# Reshaping a minibinder against an oomycete profilin

We start with a minibinder of 73 residues, which meets its target, a profilin from Oomycota, mainly through loops and its last helix. Every structure and every change in binding here is computed, from a model's assessment of predicted interfaces, and none is measured.

Here is the starting design: QKFEYDDEEPTEEDYQKYKNDSLYLQVEYLAIKFGFNGVLPYALLRVMLYLEKNPGFKATEENKRKLMLFIFN

And here is the target: MEGKTLRAANSSSNVLTDDASNNVTATEPVTLASLQESIKVHSEWVKHVVFDGEGKILASNVKPLEGEVAAFLKLFNKREDTMASGIVLLNEQYDVHRFHPPLVYGRRGDPSQEEGEGIAVCKVTQGSRTLCCLITYVYPTLSARAVPQLKEFCETQCKLL

Co-folded model of the target and the binder:
């Protein structure tokens, strides 16, 4: 009786037990497509680059120049090096003002003025997987607003991808 | 007066300790008044802690706004 077989599969380990475990306990799966959609709700993010621990770009609205993504991967290694190097994206130099792993952020332009472009990078790790997301934002969006958005995005999307 | 970044990062313990502090709540009110939207509590804590550590800070409304702009940027 085929309908009964489907019902048993649905009621056994399947959907409620296993699927509910997979959907509920393991958190909802994130796909690249859904991650790209979730980025779109952040209309204040001028630029974004999502990349993995090997420097592979998974989603972006810009194309970093040669060597830039590799440099982003090193931003979390040593505070002194990162504070000295800053961040370079599309050949634009940003100063780093905060080094608080999993977050590194700063800006170009005078932070005491109503101007400039902020930049922030967040790194998340799930098991052996590493993902990073870099964003930029411009006045009137400040780091105190954009950085929390980035951290939450990384925790709810990137970490689960 | 030029502001300088510091290395201190407020903790969750700091937030729990100060979330109902009168100075913290005043900082929160002023951030809203100045139009700083969606600011995380730890950024508000940085402002509050700066004011506590710098009693000589001339706390005019413009100086507070500039301090907030610097800290929130």
């Amino acid at each position: 009786m085929e309908g009964k077989t489907l019902r048993a599969a649905n009621s056994s380990s399947n959907v409620l037990t296993d699927d509910a475990s997979n959907n509920v306990t393991a958190t909802e799966p994130v796909t690249l497509a859904s991650l790209q959609e979730s980025i779109k709700v952040h209309s204040e993010w001028v630029k974004h680059v999502v990349f993995d621990g090997e420097g592979k770009i998974l989603a972006s609205n810009v194309k970093p120049l040669e060597g830039e993504v590799a440099a982003f991967l090193k931003l979390f290694n040593k505070r002194e090096d990162t504070m000295a190097s800053g961040i370079v994206l599309l050949n634009e130099q940003y100063d780093v003002h905060r080094f608080h792993p999993p977050l590194v952020y700063g800006r170009r332009g005078d932070p005491s003025q109503e101007e400039g472009e902020g930049i922030a990078v967040c790194k998340v790790t799930q098991g052996s997987r590493t993902l990073c997301c870099l964003i930029t934002y411009v006045y009137p969006t400040l780091s105190a607003r954009a950085v929390p958005q980035l951290k939450e995005f990384c925790e709810t999307q990137c970490k689960l991808l | 007066q030029k502001f300088e970044y510091d290395d201190e990062e407020p903790t969750e313990e700091d937030y729990q300790k100060y979330k109902n502090d009168s100075l913290y709540l005043q900082v929160e009110y002023l951030a809203i008044k100045f139009g700083f939207n969606g600011v995380l509590p730890y950024a508000l804590l940085r402002v509050m802690l700066y004011l506590e550590k710098n009693p000589g800070f001339k706390a005019t409304e413009e100086n507070k706004r500039k301090l907030m702009l610097f800290i929130f940027n």

Near the binder's N-terminus, Tyr5 hydrogen-bonds to profilin's His97, Asp7 forms a salt bridge with its Arg79, and Glu9 hydrogen-bonds to its His100. In the binder's middle loop, Phe36, Val39 and Leu40 rest on the target's Leu142, Ala144 and Pro148, respectively. The binder's fourth helix runs along the target loop from Pro111 to Glu114, and its last residue, Asn73, hydrogen-bonds to profilin's Arg107.

We build each variant on the best design so far, the current lead, and compare it with that lead. Edits always refer to the binder.

## 1. F36Y and L40I

As far as predicted binding goes, F36Y with L40I is neutral. In the middle loop, Tyr36 keeps the contact with profilin's Leu142 and adds a hydrogen bond to its Glu114, while Ile40 meets the target's Pro148 as leucine does. The new bond may merely replace bonds to water, or the edits may offset each other. We keep the starting design.

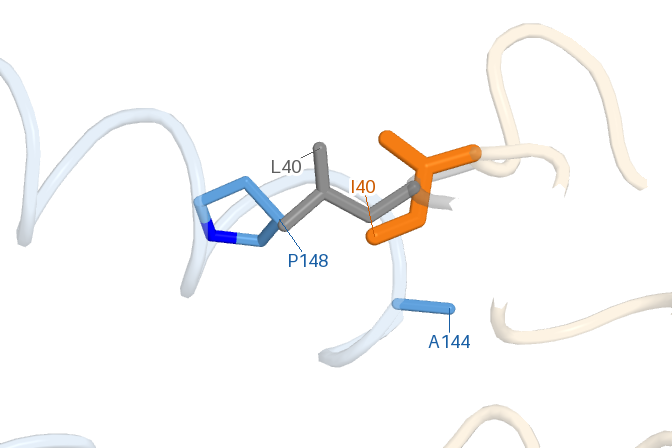
L40I is shown with the old side chain in gray, the new one in orange, and target residues Ala144 and Pro148 in blue. In every panel, a dashed line is a polar contact in that particular model; the text goes by what most predictions agree on, which may be fewer bonds.

## 2. F70Y

As a result of F70Y, modelled affinity is neither gained nor lost. This ring in the fourth helix still lies against profilin's Pro111 and now reaches its Ser112, but the binder's Tyr5 loses its hydrogen bond to the target's His97. Either aromatic ring seems to suit the proline, and the lead stays as it is.

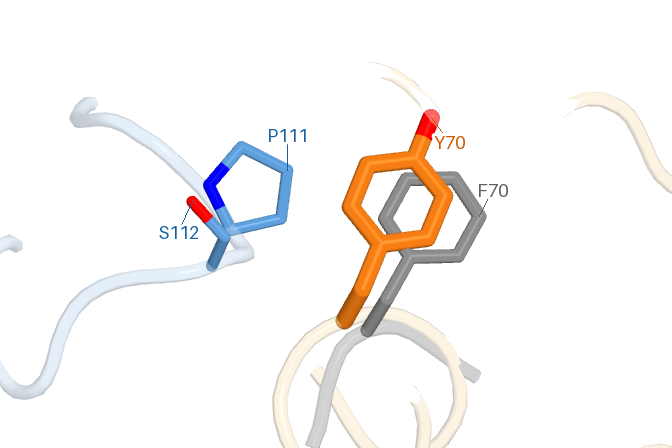
F70Y appears beside the target's Pro111 and Ser112.

## 3. F72L

For the F72L variant, binding is predicted to improve. At the end of the fourth helix, leucine keeps phenylalanine's contacts with profilin's Leu142 and Ala144, and the backbone hydrogen bonds to its Ser143 and Ala144. The binder shifts, and its Leu69 loses touch with the target's Glu114. These contacts do not explain the gain, though a smaller side chain may let the helix settle more comfortably. We carry F72L forward.

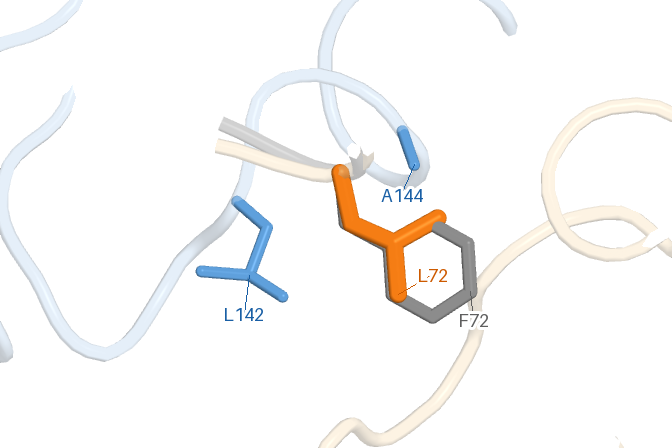
F72L is drawn with the target's Leu142 and Ala144.

## 4. N73W

N73W seems to diminish computed affinity sharply. In the current lead, the terminal Asn73 hydrogen-bonds to profilin's Arg107 and the backbone of its Pro111 and Gln113, and uses its own backbone to reach the target's Ser143. With tryptophan, the binder cannot be placed reliably. A bulky ring probably cannot fit this polar network, so we keep asparagine.

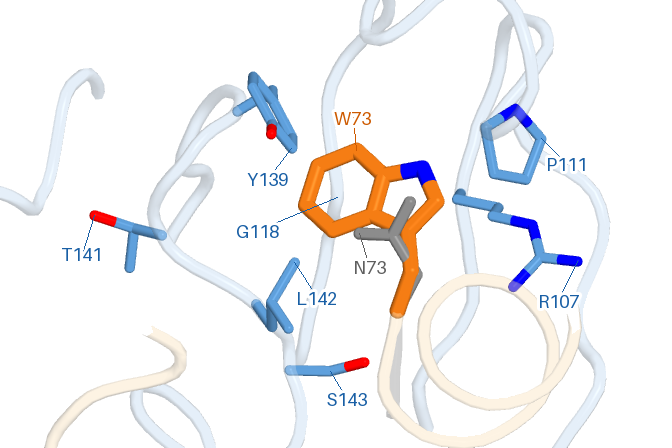
N73W sits among target residues including Arg107, Pro111, Leu142 and Ser143.

## 5. F36Q

F36Q is expected to yield a looser binder. Phe36 rests against profilin's Leu142, whereas glutamine only grazes that residue and the nearby Pro140 and Arg145. The binder shifts, gaining contacts with the target's Pro111 and Ser112 but losing the one with its Pro148. A flexible, polar side chain is likely a poor cover for leucine, and the ring stays.

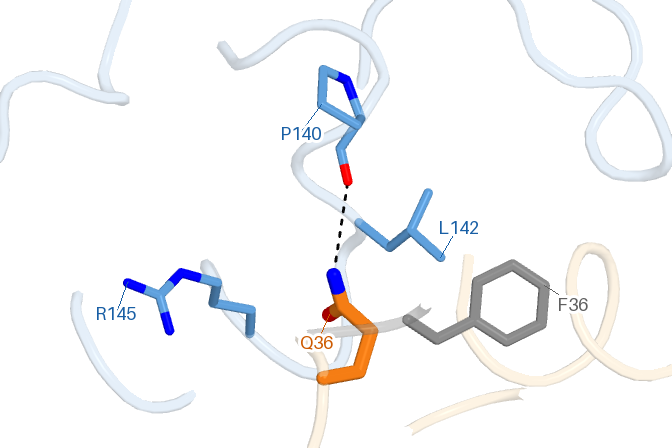
F36Q is shown with the target's Pro140, Leu142 and Arg145.

## 6. N37W and L69H

With N37W and L69H introduced, predicted affinity falls steeply. In the current lead, Asn37 of the middle loop brushes profilin's Arg145, and Leu69 of the fourth helix leans on its Ser112. The variant has no trustworthy placement, so we cannot read new contacts or divide the blame. Neither edit is kept.

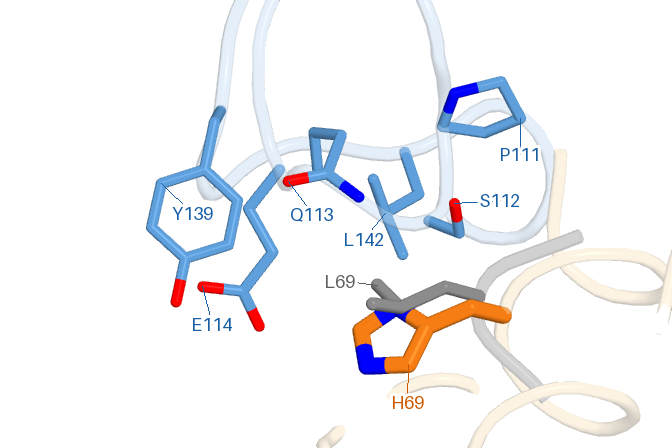
L69H appears with the target's Pro111 to Glu114, Tyr139 and Leu142.

## 7. Y5R and D21S

For modelled binding, Y5R with D21S is beneficial. In the N-terminal loop, Arg5 keeps tyrosine's hydrogen bond and contact with profilin's His97, but gives up packing against its Arg98, whose like charge remains close. Loop position 21 has no lasting target contact before or after. The binder shifts, yet the contacts offer no clear reason for the gain, and neither edit can claim it alone. Both enter the current lead.

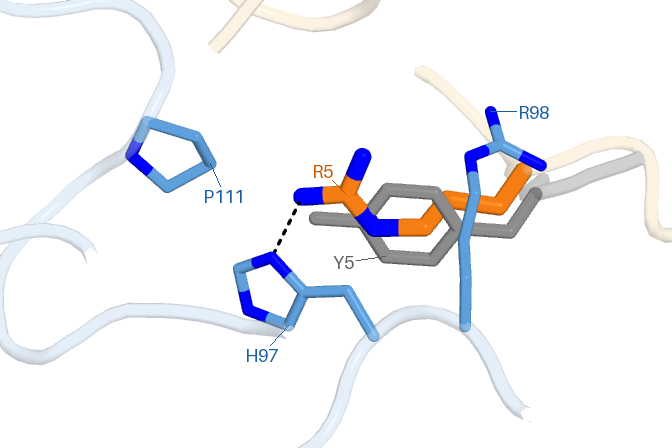
Y5R is drawn beside the target's His97, Arg98 and Pro111.

## 8. N37E and G38D

As a result of N37E and G38D, much predicted affinity is lost. Both original loop residues only skim the target. Asp38 now forms a salt bridge with profilin's Arg145, Glu37 finds no steady partner, and the binder's Glu9 loses its hydrogen bond to the target's His100. Perhaps the loop needs glycine's flexibility, or the neighbouring acids repel each other. We leave both edits behind.

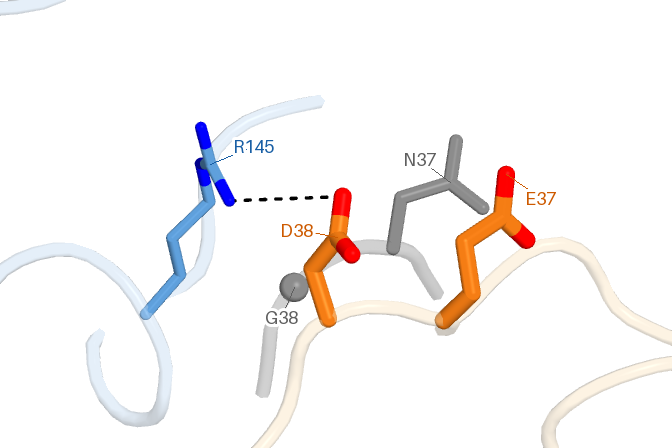
G38D and N37E are shown with the target's Arg145.

## 9. L69T

For the L69T variant, computed binding deteriorates badly. Leu69 touches profilin's Ser112 and Leu142 in the current lead, but with threonine no dependable arrangement emerges. Threonine is shorter, more polar and branched next to the backbone, which could disturb both the packing and the fourth helix. Leucine stays.

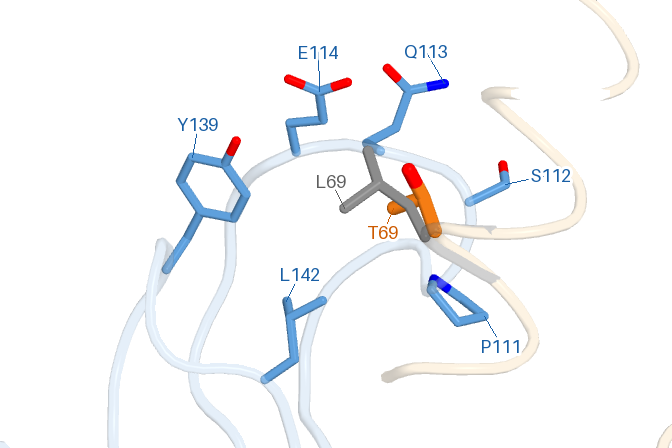
L69T sits near the target's Pro111 to Glu114, Tyr139 and Leu142.

## 10. I32K

I32K seems to leave predicted affinity intact. This position in the second helix makes no sustained contact with profilin as either residue, which probably explains its tolerance. The binder's Glu9 lets go of the target's His100 at no evident net cost. The current lead is unchanged.

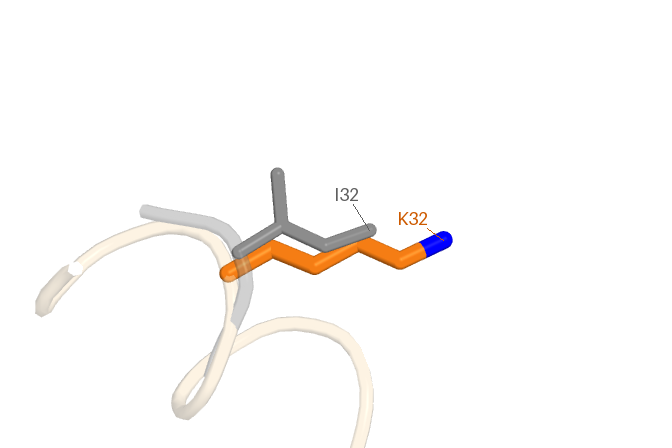
I32K is shown with no target residue near enough to draw.

## 11. N37P

N37P yields a looser binder in the model. Where asparagine only brushes profilin's Arg145, proline presses against both that residue and the target's Pro140. Added contact does not explain a loss, but proline restricts the backbone and may bend the middle loop unfavourably. We retain Asn37.

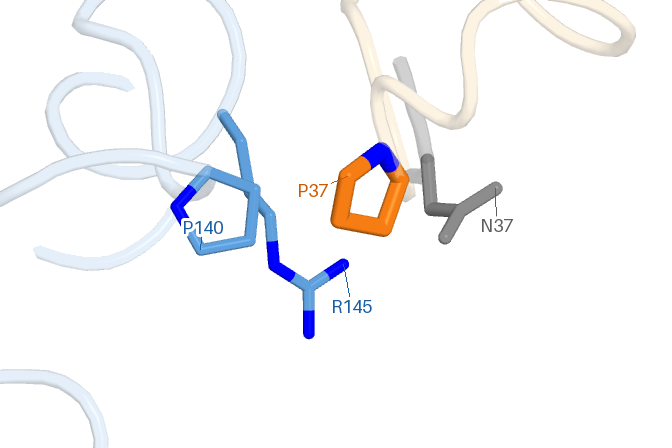
N37P appears beside the target's Pro140 and Arg145.

## 12. L40S

With L40S introduced, predicted affinity rises substantially. Serine keeps this loop position's backbone hydrogen bond to profilin's Ala144 and gives up leucine's contact with its Pro148. Farther away, the binder's Glu9 leaves the target's His100 for a salt bridge with its Arg98. The backbones of binder residues Glu8 and Asn73 also gain hydrogen bonds to the target's Arg98 and Arg107, respectively.

So a local contact disappears while distant ones form. A small, polar side chain may let the whole interface seat better. This variant becomes the current lead.

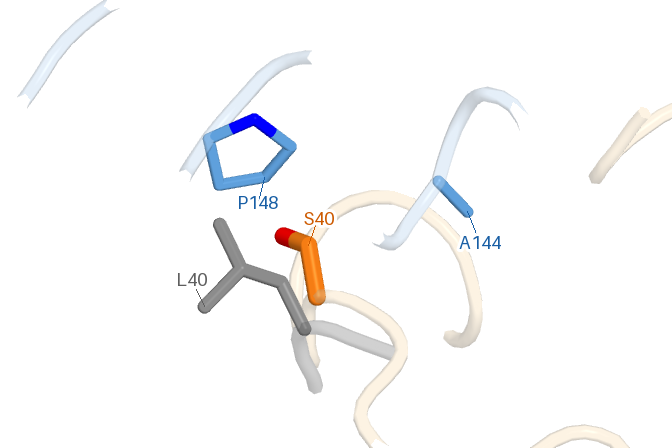
L40S is drawn with the target's Ala144 and Pro148.

## 13. D7L

As far as modelled binding goes, D7L is detrimental. In the N-terminal loop, Asp7 has a salt bridge to profilin's Arg79 and a backbone hydrogen bond to its His100, whereas leucine merely grazes that histidine. The binder's Asp6 takes over the salt bridge, but it and Glu8 lose their backbone bonds to the target's Arg98. Aspartate at position 7 probably helps align the loop on this basic surface, and we keep it.

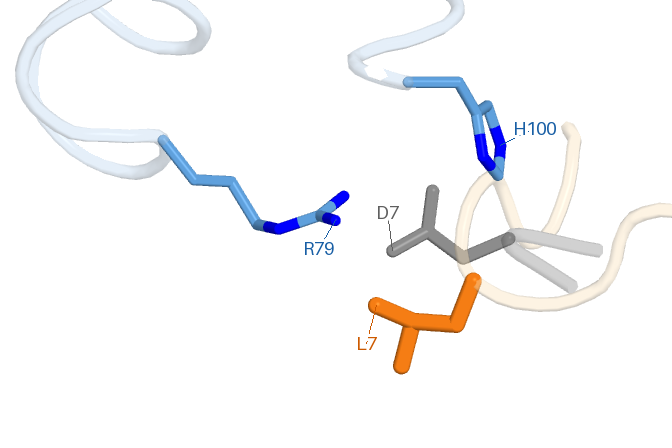
D7L is shown beside the target's Arg79 and His100.

## 14. R46Q

R46Q costs affinity, according to the prediction. Arg46, in the third helix, lies against profilin's Arg98 despite their like charges. Glutamine replaces that contact with a hydrogen bond, while the binder's Glu8 loses its backbone bond to the same target residue. Arginines can stack, and that packing may outweigh the repulsion. Arg46 remains.

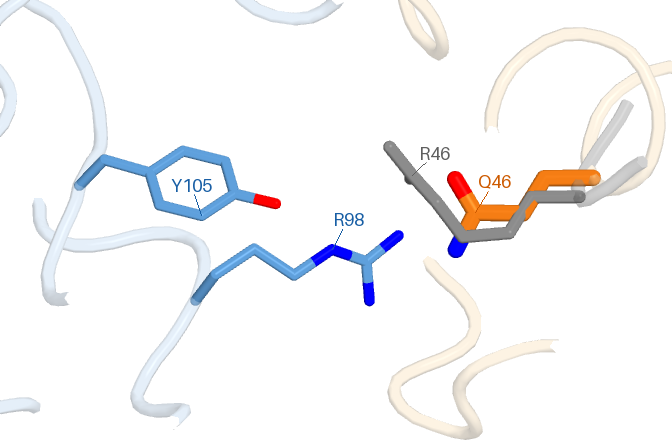
R46Q appears with the target's Arg98 and Tyr105.

## 15. K66L

For the K66L variant, binding is expected to deteriorate. Lysine in the fourth helix hardly reaches profilin's Ser112, and leucine makes fuller contact. However, the binder's Phe70 comes off the target's Pro111, and the terminal Asn73 loses its backbone bond to profilin's Arg107 while gaining a bond to its Ser143. The local gain may unsettle the end of the helix, so we keep lysine.

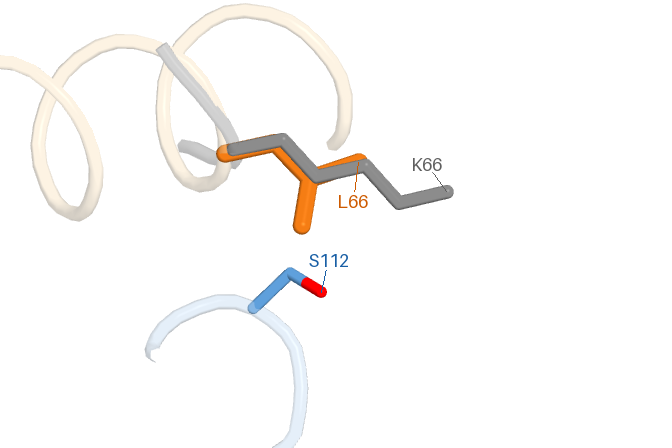
K66L is drawn next to the target's Ser112.

## 16. L69F

L69F seems to diminish modelled affinity. Leucine now touches just Ser112 on profilin, while the ring also reaches the target's Gln113, Glu114, Tyr139 and Leu142. Meanwhile, the binder's Asn73 loses contact with the target's Pro111, its backbone bond to the target's Arg107, and its bond to the target's Gln113. The larger group plausibly nudges the terminus out of place, and we set it aside.

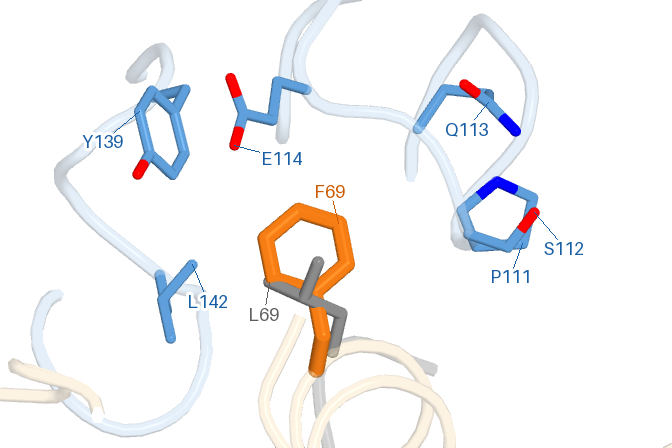
L69F is shown with the target's Pro111 to Glu114, Tyr139 and Leu142.

## 17. L69I

L69I is predicted to yield a much looser binder. Isoleucine meets profilin's Ser112 as leucine does, and the binder's Phe70 joins it there, but Asn73 suffers the same losses as with L69F. The contacts alone do not explain the larger penalty. Like threonine, isoleucine branches next to the backbone, a shape this helix position may tolerate poorly. We keep Leu69.

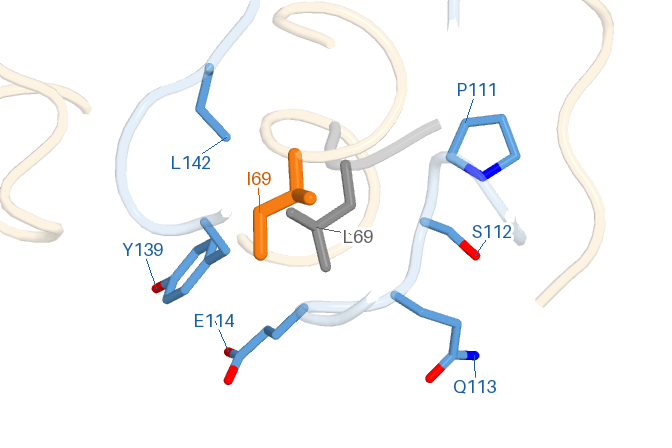
L69I appears beside the target's Pro111 to Glu114, Tyr139 and Leu142.

## What this profilin wants from a binder

The best design overall is variant 12, carrying Y5R, D21S, L40S and F72L. It is predicted to bind far better than the start, and its interface is modelled with confidence.

Here is its sequence: QKFERDDEEPTEEDYQKYKNSSLYLQVEYLAIKFGFNGVSPYALLRVMLYLEKNPGFKATEENKRKLMLFILN

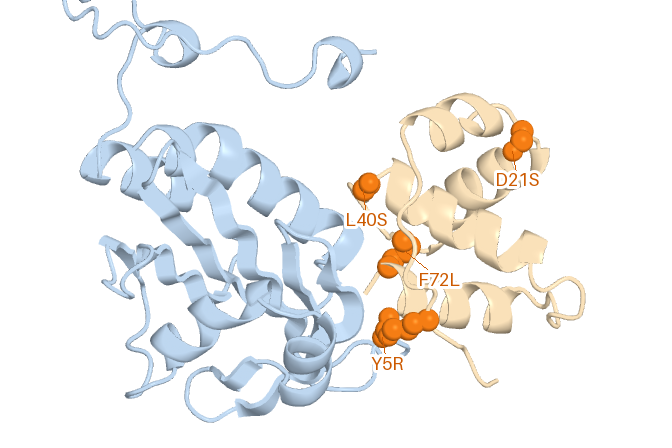
The final complex is shown with the target in pale blue, the binder in pale orange, and side chains that differ from the start as orange spheres.

The predictions favor an acidic N-terminal loop, with the binder's Asp7 and Glu9 paired to profilin's Arg79 and Arg98. Nearby, they prefer arginine to glutamine at binder position 46, and they support Arg5, though it is tested only together with Ser21.

Against the target's stretch from Leu142 to Pro148, they favor a binder with an aromatic ring at position 36, a small serine at 40, and leucine over phenylalanine at 72. The latter two hold profilin's Ala144 through backbone hydrogen bonds. Beside the target's Arg107 and the loop around its Ser112, they favor leucine at binder position 69 and a compact, hydrogen-bonding asparagine at 73.

They argue against tryptophan at the binder's terminus, rings or branching near the backbone at 69, leucine at 7 or 66, proline at 37, and paired acids at 37 and 38. Above all, they favor edits that preserve the hydrogen bonds at both ends of the binder over edits that simply add local contact.